A patch of protein surface that mixes greasy, tiny and charged residues poses a chemical problem: a binder must cover the nonpolar parts closely without stranding polar groups away from water. The target here, the CRISPR-associated endoribonuclease Cas2 from Verrucomicrobiae, offered such a patch. Its helical portion held leucines L47 and L51, prolines P44, P48 and P56, the small G49 and A52, and the polar E45, N53 and E55, with strand residues M1, Y3 and P69 alongside.

Target sequence: MLYLITYDVPSTKAGDRRRARLAKHLEGLALRVQFSVFEMEAPPERLPGILANLEPLLDAKEDSLRIYPLCGACAGRAIHLGRKALYEHGPLLWW

Starting nanobody (VHH, 121 residues): QVQLQESGGGLVQPGGSLRLSCAASGRISKNYVGSWFRQAPGKEREFVAVASATDDSKFYADSVQGRFTVSRDDAKNTVYLQMNSLKPEDTAVYYCAITVVNYSGDAETYWGQGTQVTVSS

Backbone model:
């Protein structure tokens, strides 16, 4: 199953350290597609371990992290605007 | 060590409801992740539901979405699965799982022994 992972961490000294650790952890699990956006392919049975490892990296009061499950057909229909991507999942659409 | 005890299984008619409980004994962090899996005869164990530790976010297998609700009572170290609109296809042994991060920073999962749910007319 494909998951889109996004997060928002405040730009404070402590927040910058949490964000760096979070990003480094996610780079080991997923493809970084934007600064705070990752695409993760994982079976649902791995979610408990993934969540357990992510939660200690977050400040429950200051940070926000969302995980969106994506259907395979939906992921392949993603629209990419701006900076050219050479090899990304999904088609590049032009109007 | 953490020991888990599931309860609340049984025989129910199609369309009925059951509530499973999973009580943890021993010392656990309040930051645990609670989850449910099930295994029907001759099939591999499959994911059912997961509840996060910090903001009670929940995720469900497609086959149970909208019918099952996972929840937690942190004061009792207990995870619940409310099962509504039960179908014969829901017949399985249901296992709870509790996942914590140990001293090494590794995720460690503890499993219950399972409770039988049978949906039959």
């Amino acid at each position: 199953m494909l998951y889109l992972i996004t997060y928002d961490v405040p730009s404070t000294k402590a927040g910058d350290r949490r964000r760096a650790r979070l990003a480094k952890h996610l780079e080991g699990l997923a493809l970084r597609v934007q600064f705070s956006v990752f695409e993760m392919e994982a079976p649902p049975e791995r979610l408990p371990g993934i969540l357990a490892n992510l939660e200690p990296l977050l400040d429950a009061k200051e940070d926000s992290l969302r995980i969106y499950p994506l259907c395979g057909a939906c992921a392949g229909r993603a629209i990419h605007l701006g900076r050219k991507a050479l090899y990304e999942h999904g088609p590049l659409l032009w109007w | 060590q953490v020991q888990l005890q599931e309860s609340g299984g049984g025989l129910v008619q199609p369309g009925g409801s059951l509530r499973l409980s999973c009580a943890a004994s021993g010392r656990i962090s309040k930051n645990y992740v609670g989850s449910w899996f099930r295994q029907a005869p001759g099939k591999e164990r499959e994911f059912v539901a997961v509840a996060s530790a910090t903001d009670d976010s929940k995720f469900y297998a497609d086959s149970v979405q909208g019918r099952f609700t996972v929840s937690r009572d942190d004061a009792k170290n207990t995870v619940y699965l409310q099962m509504n609109s039960l179908k014969p296809e829901d017949t399985a042994v249901y296992y709870c799982a509790i996942t914590v991060v140990n001293y090494s920073g590794d995720a460690e999962t503890y499993w219950g022994q399972g409770t039988q749910v049978t949906v039959s007319s």

Residues are numbered sequentially along each chain, not by an antibody scheme. All structures and outcomes below came from a computational model, and remain plausible but untested predictions.

At the start, the binder's V33 and S35 (CDR1), V50 (CDR2) and T99 (CDR3) surrounded target P48. Framework residues F37 and F47 reached target E45 and P44, respectively, and F59 lay against target L47 and P69. The backbone of binder A53 and T54 hydrogen-bonded to target E55. Each mutant was made from the current lead and compared with it, and every substitution was in the binder.

## S52->T

S52->T was predicted to make the binder stickier toward the target. In CDR2, S52 had only grazed target E55, whereas threonine rested against target L51. Threonine keeps the hydroxyl of serine and adds a methyl group, a modest nonpolar addition that probably suited the leucine. The neighbouring binder T54 lost its packing against E55, but the balance was favorable, and this mutant became the current lead.

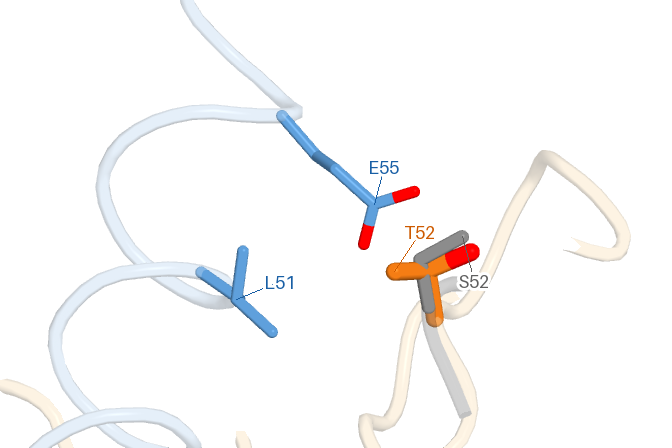
S52->T near target L51 and E55, with the old side chain in gray, the new one in orange and target residues in blue. Here and below, any dashes link polar atoms that lie close in one sampled model; the discussion ignores those that don't recur across predictions.

## T52->R

The T52->R mutant was expected to associate far less readily than the current lead. Threonine had packed against target L51, but with arginine the model could not settle on a reliable complex. A positive charge might seem attractive so close to target E55, yet arginine is long and needs space and polar partners for its tip. It was probably too much for a spot beside a leucine. T52 stayed.

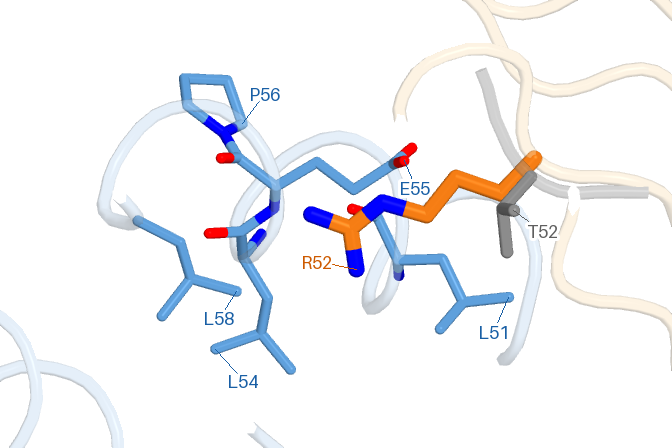
T52->R laid onto the earlier design's pose, with target L51, L54, E55, P56 and L58.

## A53->V

Predicted binding was diminished by A53->V. This CDR2 residue held target E55 through a backbone hydrogen bond, which valine preserved while adding side-chain contact with the same glutamate. More contact was therefore no guarantee of a better design. Extra hydrocarbon beside a carboxylate may have hindered its hydration, or the larger residue may have strained the loop. Alanine was retained.

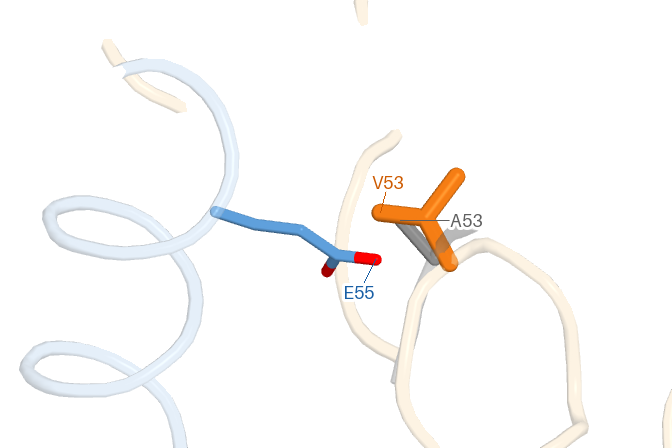
A53->V beside target E55.

## A107->P

The A107->P mutant bound far worse in the model and was dropped. A107, in CDR3, had only brushed target G49 and N53, and the proline version gave no trustworthy bound structure. Losing such light contacts would hardly explain so large a setback. Proline restricts the backbone and removes its amide hydrogen, so it may have conflicted with the shape CDR3 adopted in this particular lead.

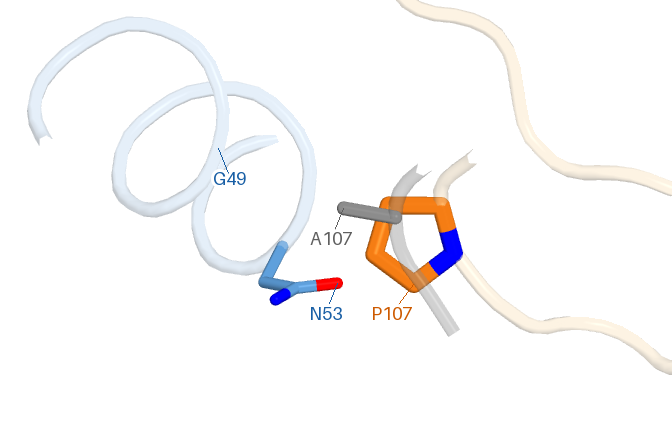
A107->P laid onto the earlier design's pose, with target G49 and N53.

## V101->P

V101->P made the binder stickier in the prediction. Valine at this CDR3 position had touched target A52 and N53, while proline kept A52 and reached target P56. Further along the loop, the backbone of binder N102 and G105 formed new hydrogen bonds to target N53, and binder A107 settled against target G49.

One substitution had thus changed how several residues met the helix. A reasonable inference is that the ring steered CDR3 into a shape that presented its backbone to the asparagine amide, which can both donate and accept hydrogen bonds. This mutant became the current lead.

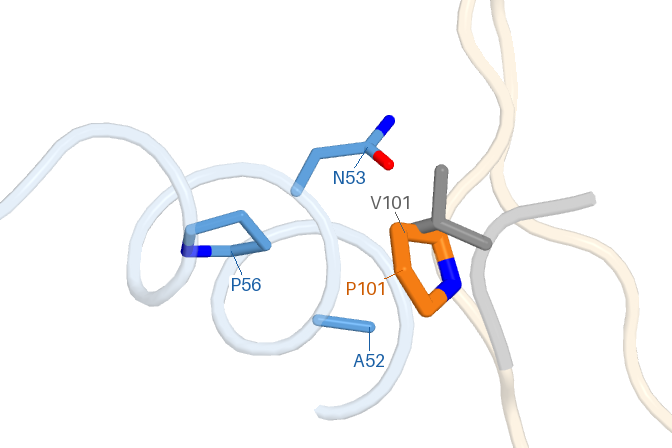
V101->P with target A52, N53 and P56.

## T54->S/D55->G/A107->P

The T54->S/D55->G/A107->P mutant was computed to associate more readily than the current lead. In CDR2, serine preserved both the backbone and side-chain hydrogen bonds that T54 was by then making to target E55. Binder D55 had placed a negative charge near that same glutamate, and glycine, which made no lasting contact, removed the likely repulsion. In CDR3, P107 kept alanine's contact with target G49 and added one with N53.

None of the three could be credited individually. Still, the proline that had been so damaging alone was now accommodated, perhaps because P101 had reshaped the loop, although the CDR2 changes could also have mattered. A substitution's effect can depend on the sequence around it. All three were carried forward in the new lead.

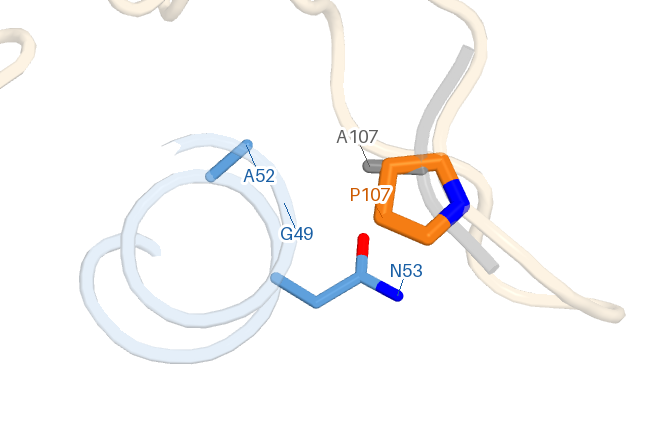
A107->P in the triple mutant, with target G49, A52 and N53.

## K58->T

Modelled binding was essentially unaffected by K58->T. Neither lysine nor threonine at this CDR2 position made lasting contact with the target, so removing the positive charge broke no interaction. The current lead kept K58.

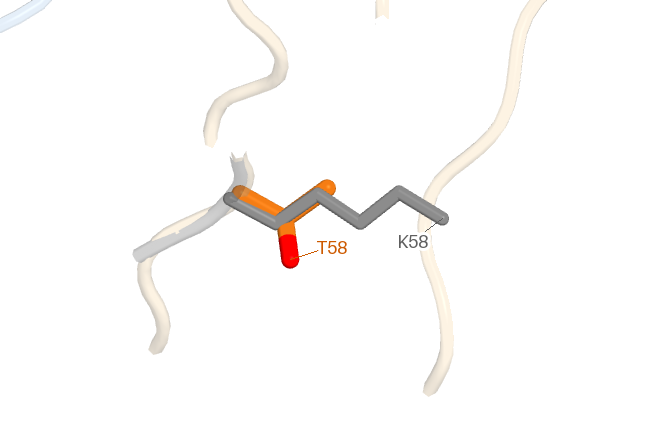
K58->T, with no target residue close enough to be drawn.

## D106->E

D106->E brought no clear gain or loss in predicted binding. Aspartate in CDR3 had no stable partner on the target, whereas glutamate, one methylene longer, formed a salt bridge with target R46. Ion pairs at a surface often yield little, because both partners give up water and freedom of movement, and that may have applied here. The substitution was not adopted.

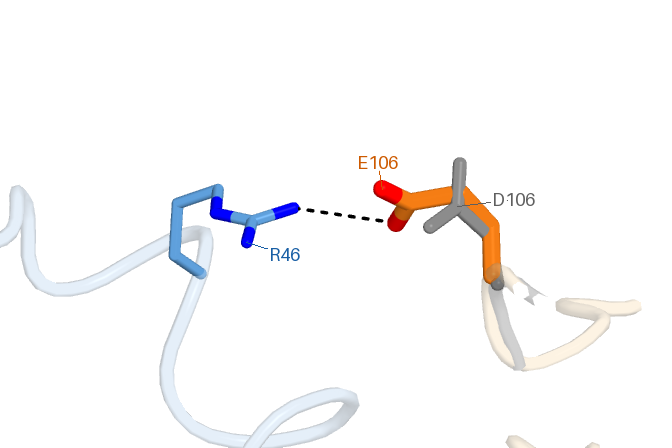
D106->E with target R46.

## I28->T

I28->T left the binder about as sticky as before, according to the model. This CDR1 position stayed clear of the target with either residue, so exchanging a greasy side chain for a more polar one had little to act on. I28 remained.

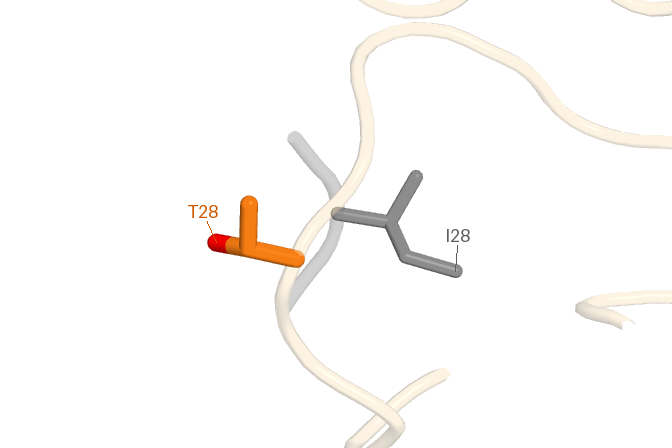
I28->T, with the old binder laid onto the new pose and no target residue near enough to be drawn.

## S104->Y

The S104->Y mutant was expected to associate about as readily as the current lead. Position 104 lay between CDR3 residues that bonded to target N53, yet neither serine nor tyrosine engaged the target steadily. An aromatic ring can bury a good deal of surface, but this one evidently found none to cover. Serine stayed.

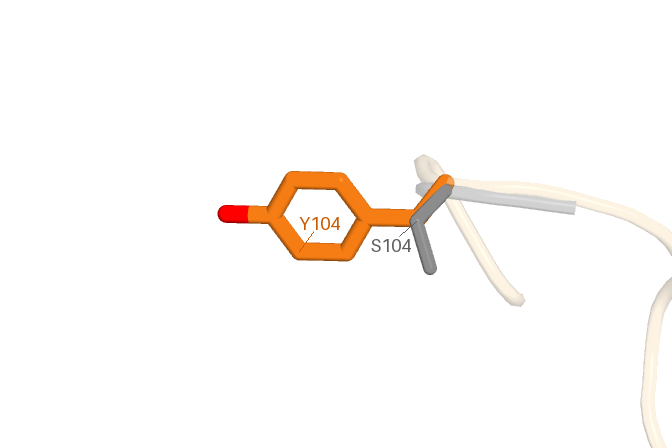
S104->Y, with no target residue within drawing range.

## V33->L

Predicted binding was greatly diminished by V33->L. In CDR1, valine sat against target P48, L51 and A52, in the middle of the nonpolar patch. Leucine touched the same three residues, and binder F47 even gained contact with P48, so the contacts alone did not explain the decline. Leucine is longer and branches farther from the backbone, and it may have fitted poorly in a space that valine already filled. V33 was retained.

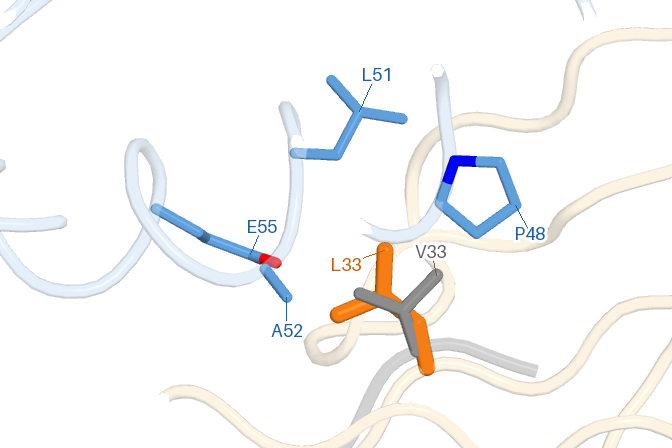
V33->L with target P48, L51, A52 and E55.

## A53->S/F59->T/G105->F

The A53->S/F59->T/G105->F mutant was modelled as a weaker binder and was set aside. S53 kept the backbone hydrogen bond to target E55. However, where the F59 ring in CDR2 had covered target L47 and P69, threonine only skimmed L47. In CDR3, G105 had hydrogen-bonded to target N53 through its backbone, while phenylalanine hardly reached that residue, possibly because the loop needed glycine's flexibility. Either loss could have hurt, and the serine could not be cleared of blame, since all three came together.

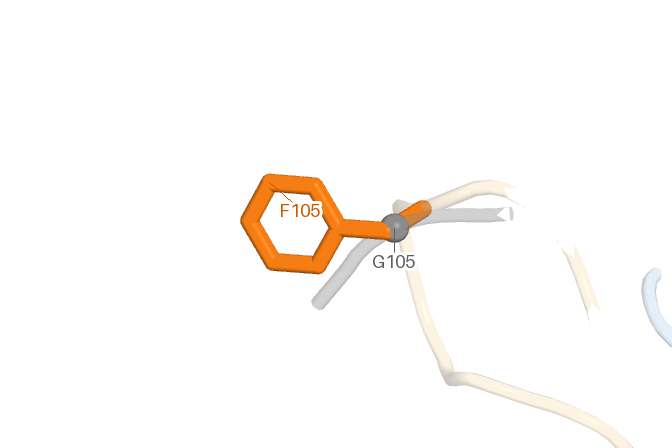
G105->F in the triple mutant, with no target residue close enough to be drawn.

## S29->P

S29->P made little difference to computed stickiness. Neither residue at this CDR1 position held any steady contact with the target. Stiffening the backbone away from the interface apparently offered nothing, and the current lead kept serine.

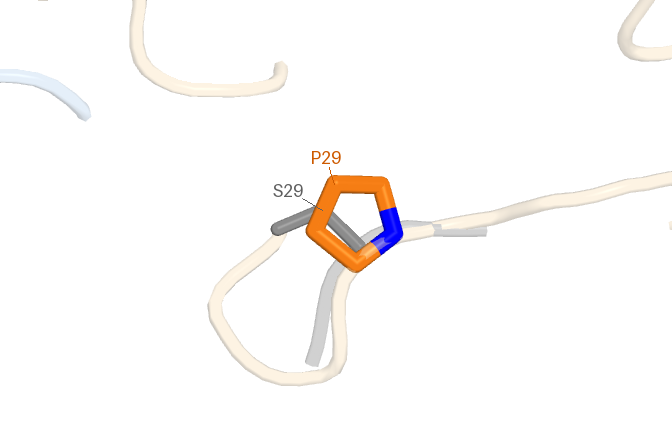
S29->P, with no target residue near enough to be shown.

## S35->W/V100->M/P107->Q

The S35->W/V100->M/P107->Q mutant was predicted to associate far less readily than the current lead. Beforehand, S35 in CDR1 had rested on target P48, while in CDR3 V100 had grazed target A52 and P107 had covered target G49 and N53. Afterwards, no dependable pose was found. Tryptophan in a space occupied by serine was an obvious suspect for crowding, but glutamine also removed the proline's contacts or its hold on the loop as possible causes, and methionine was not tested alone. None was carried forward.

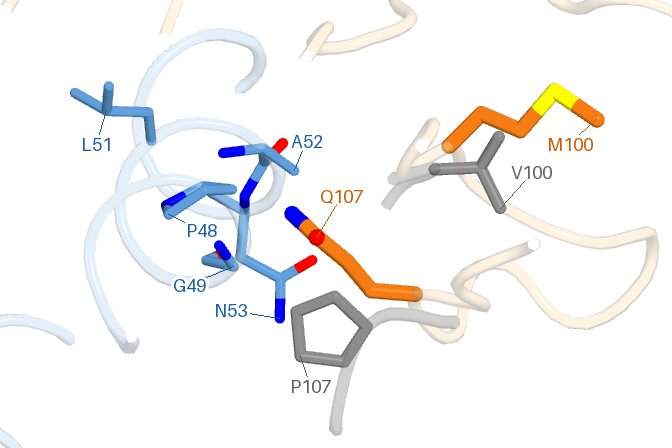
P107->Q and V100->M laid onto the earlier design's pose, with target P48, G49, L51, A52 and N53.

## D56->S

Binding in the model was about the same with D56->S. The CDR2 aspartate had no persistent target contact, and serine came only into glancing contact with target E55. Unlike the former binder D55, D56 had shown no close approach to that glutamate, so there was probably little repulsion to relieve. D56 stayed.

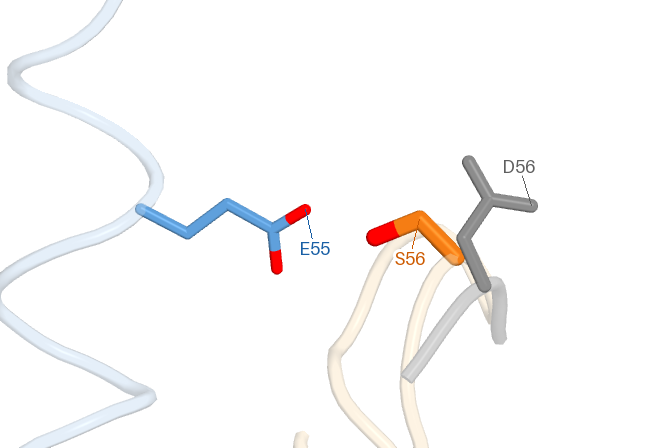
D56->S near target E55.

## A53->W

The A53->W mutant was computed to bind worse and was discarded. Tryptophan kept the backbone hydrogen bond to target E55 and added packing against both E55 and P56. As with valine, a larger nonpolar residue touched more of the target and fared worse. Together, the two suggested that this position contributed through its backbone, and that bulk beside the glutamate cost more than it returned.

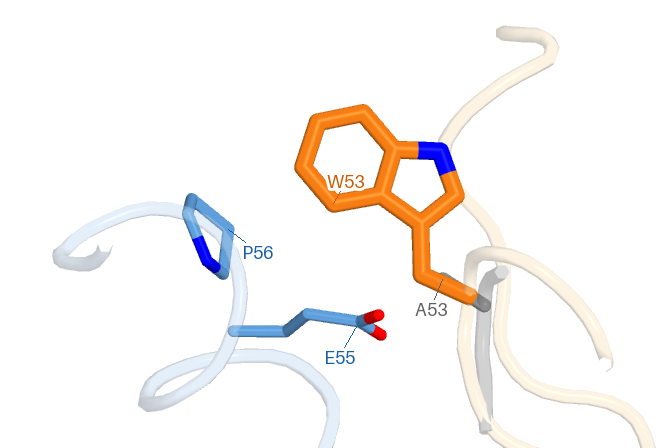
A53->W with target E55 and P56.

## V100->L

V100->L rendered the binder neither clearly more nor less sticky in the prediction. Both side chains at this CDR3 position only brushed target A52. The same exchange had been very costly at binder position 33, which suggested that exact shape mattered much more in the middle of the interface than at its margin. V100 was kept.

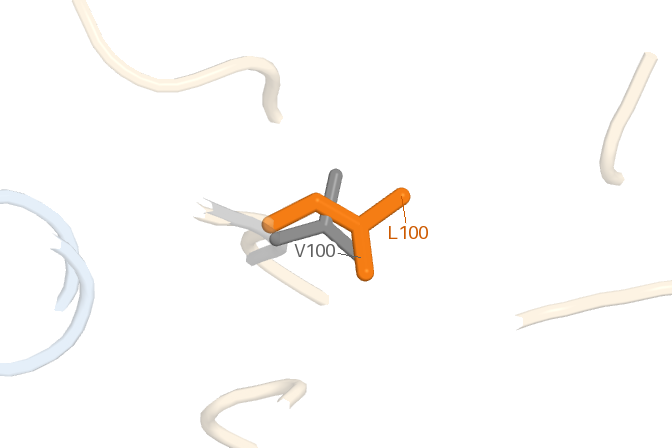
V100->L, with no target residue close enough to be drawn.

## S35->T

The S35->T mutant was expected to associate less readily than the current lead. Threonine still lay against target P48, as serine had, but framework residue F37 of the binder lost its contact with that proline. The added methyl group may have pushed the two surfaces slightly apart. The exchange that had helped at position 52 apparently lacked room here, and S35 remained.

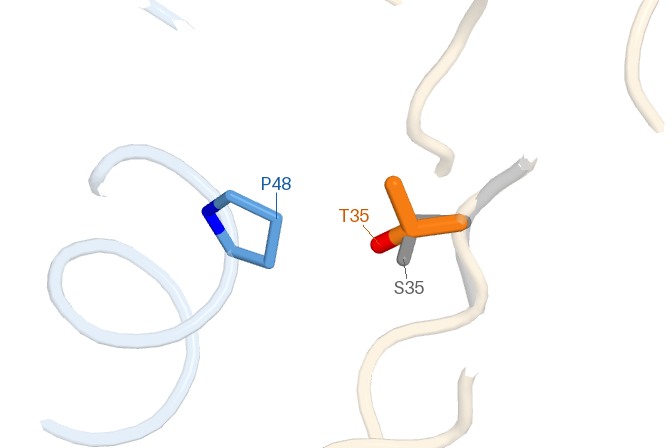
S35->T with target P48.

## The resulting design

The best design overall carried S52->T/T54->S/D55->G/V101->P/A107->P. It was predicted to bind far better than the starting nanobody, with a confidently modelled interface.

Final sequence: QVQLQESGGGLVQPGGSLRLSCAASGRISKNYVGSWFRQAPGKEREFVAVATASGDSKFYADSVQGRFTVSRDDAKNTVYLQMNSLKPEDTAVYYCAITVPNYSGDPETYWGQGTQVTVSS

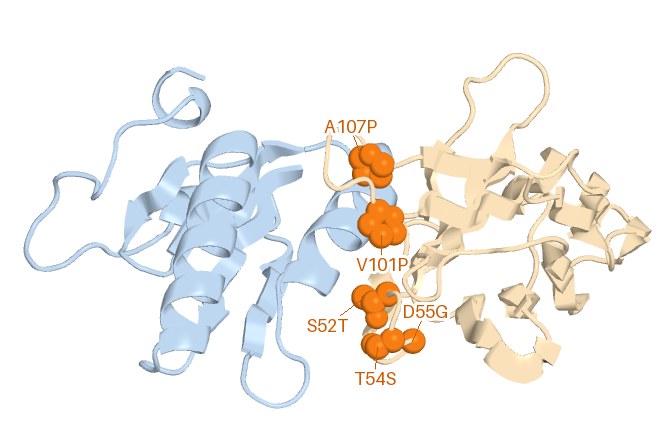
The whole final complex, with the target in pale blue, the binder in pale orange and side chains that differ from the start as orange spheres.

## What the predictions favor

The predictions favored a close fit of small binder side chains around target P48, L51 and A52, supplied by V33, S35, V50 and T99. Aromatic residues flanked them, with F37 on target E45 and P48, F47 on P44 and E45, and F59 on L47 and P69. Threonine was preferred at binder position 52, although its contact with L51 was not evident in the final model.

At target E55, the favored design offered backbone hydrogen bonds from A53 and S54, a hydroxyl from S54, and no acidic side chain at binder position 55. In CDR3, it used P101 and Y103 against target P56, the backbone of N102 and G105 for bonds to target N53, and P107 against G49 and N53. That last proline was accommodated only alongside P101 and the CDR2 changes.

The predictions argued against enlarging binder residues 33, 35 or 53, against arginine at 52, and, less certainly, against giving up F59 or G105. Substitutions at 28, 29, 56, 58, 100, 104 and 106 made little difference on their own, even when one added a salt bridge. Compact side chains and a backbone well placed for hydrogen bonding were favored over added bulk.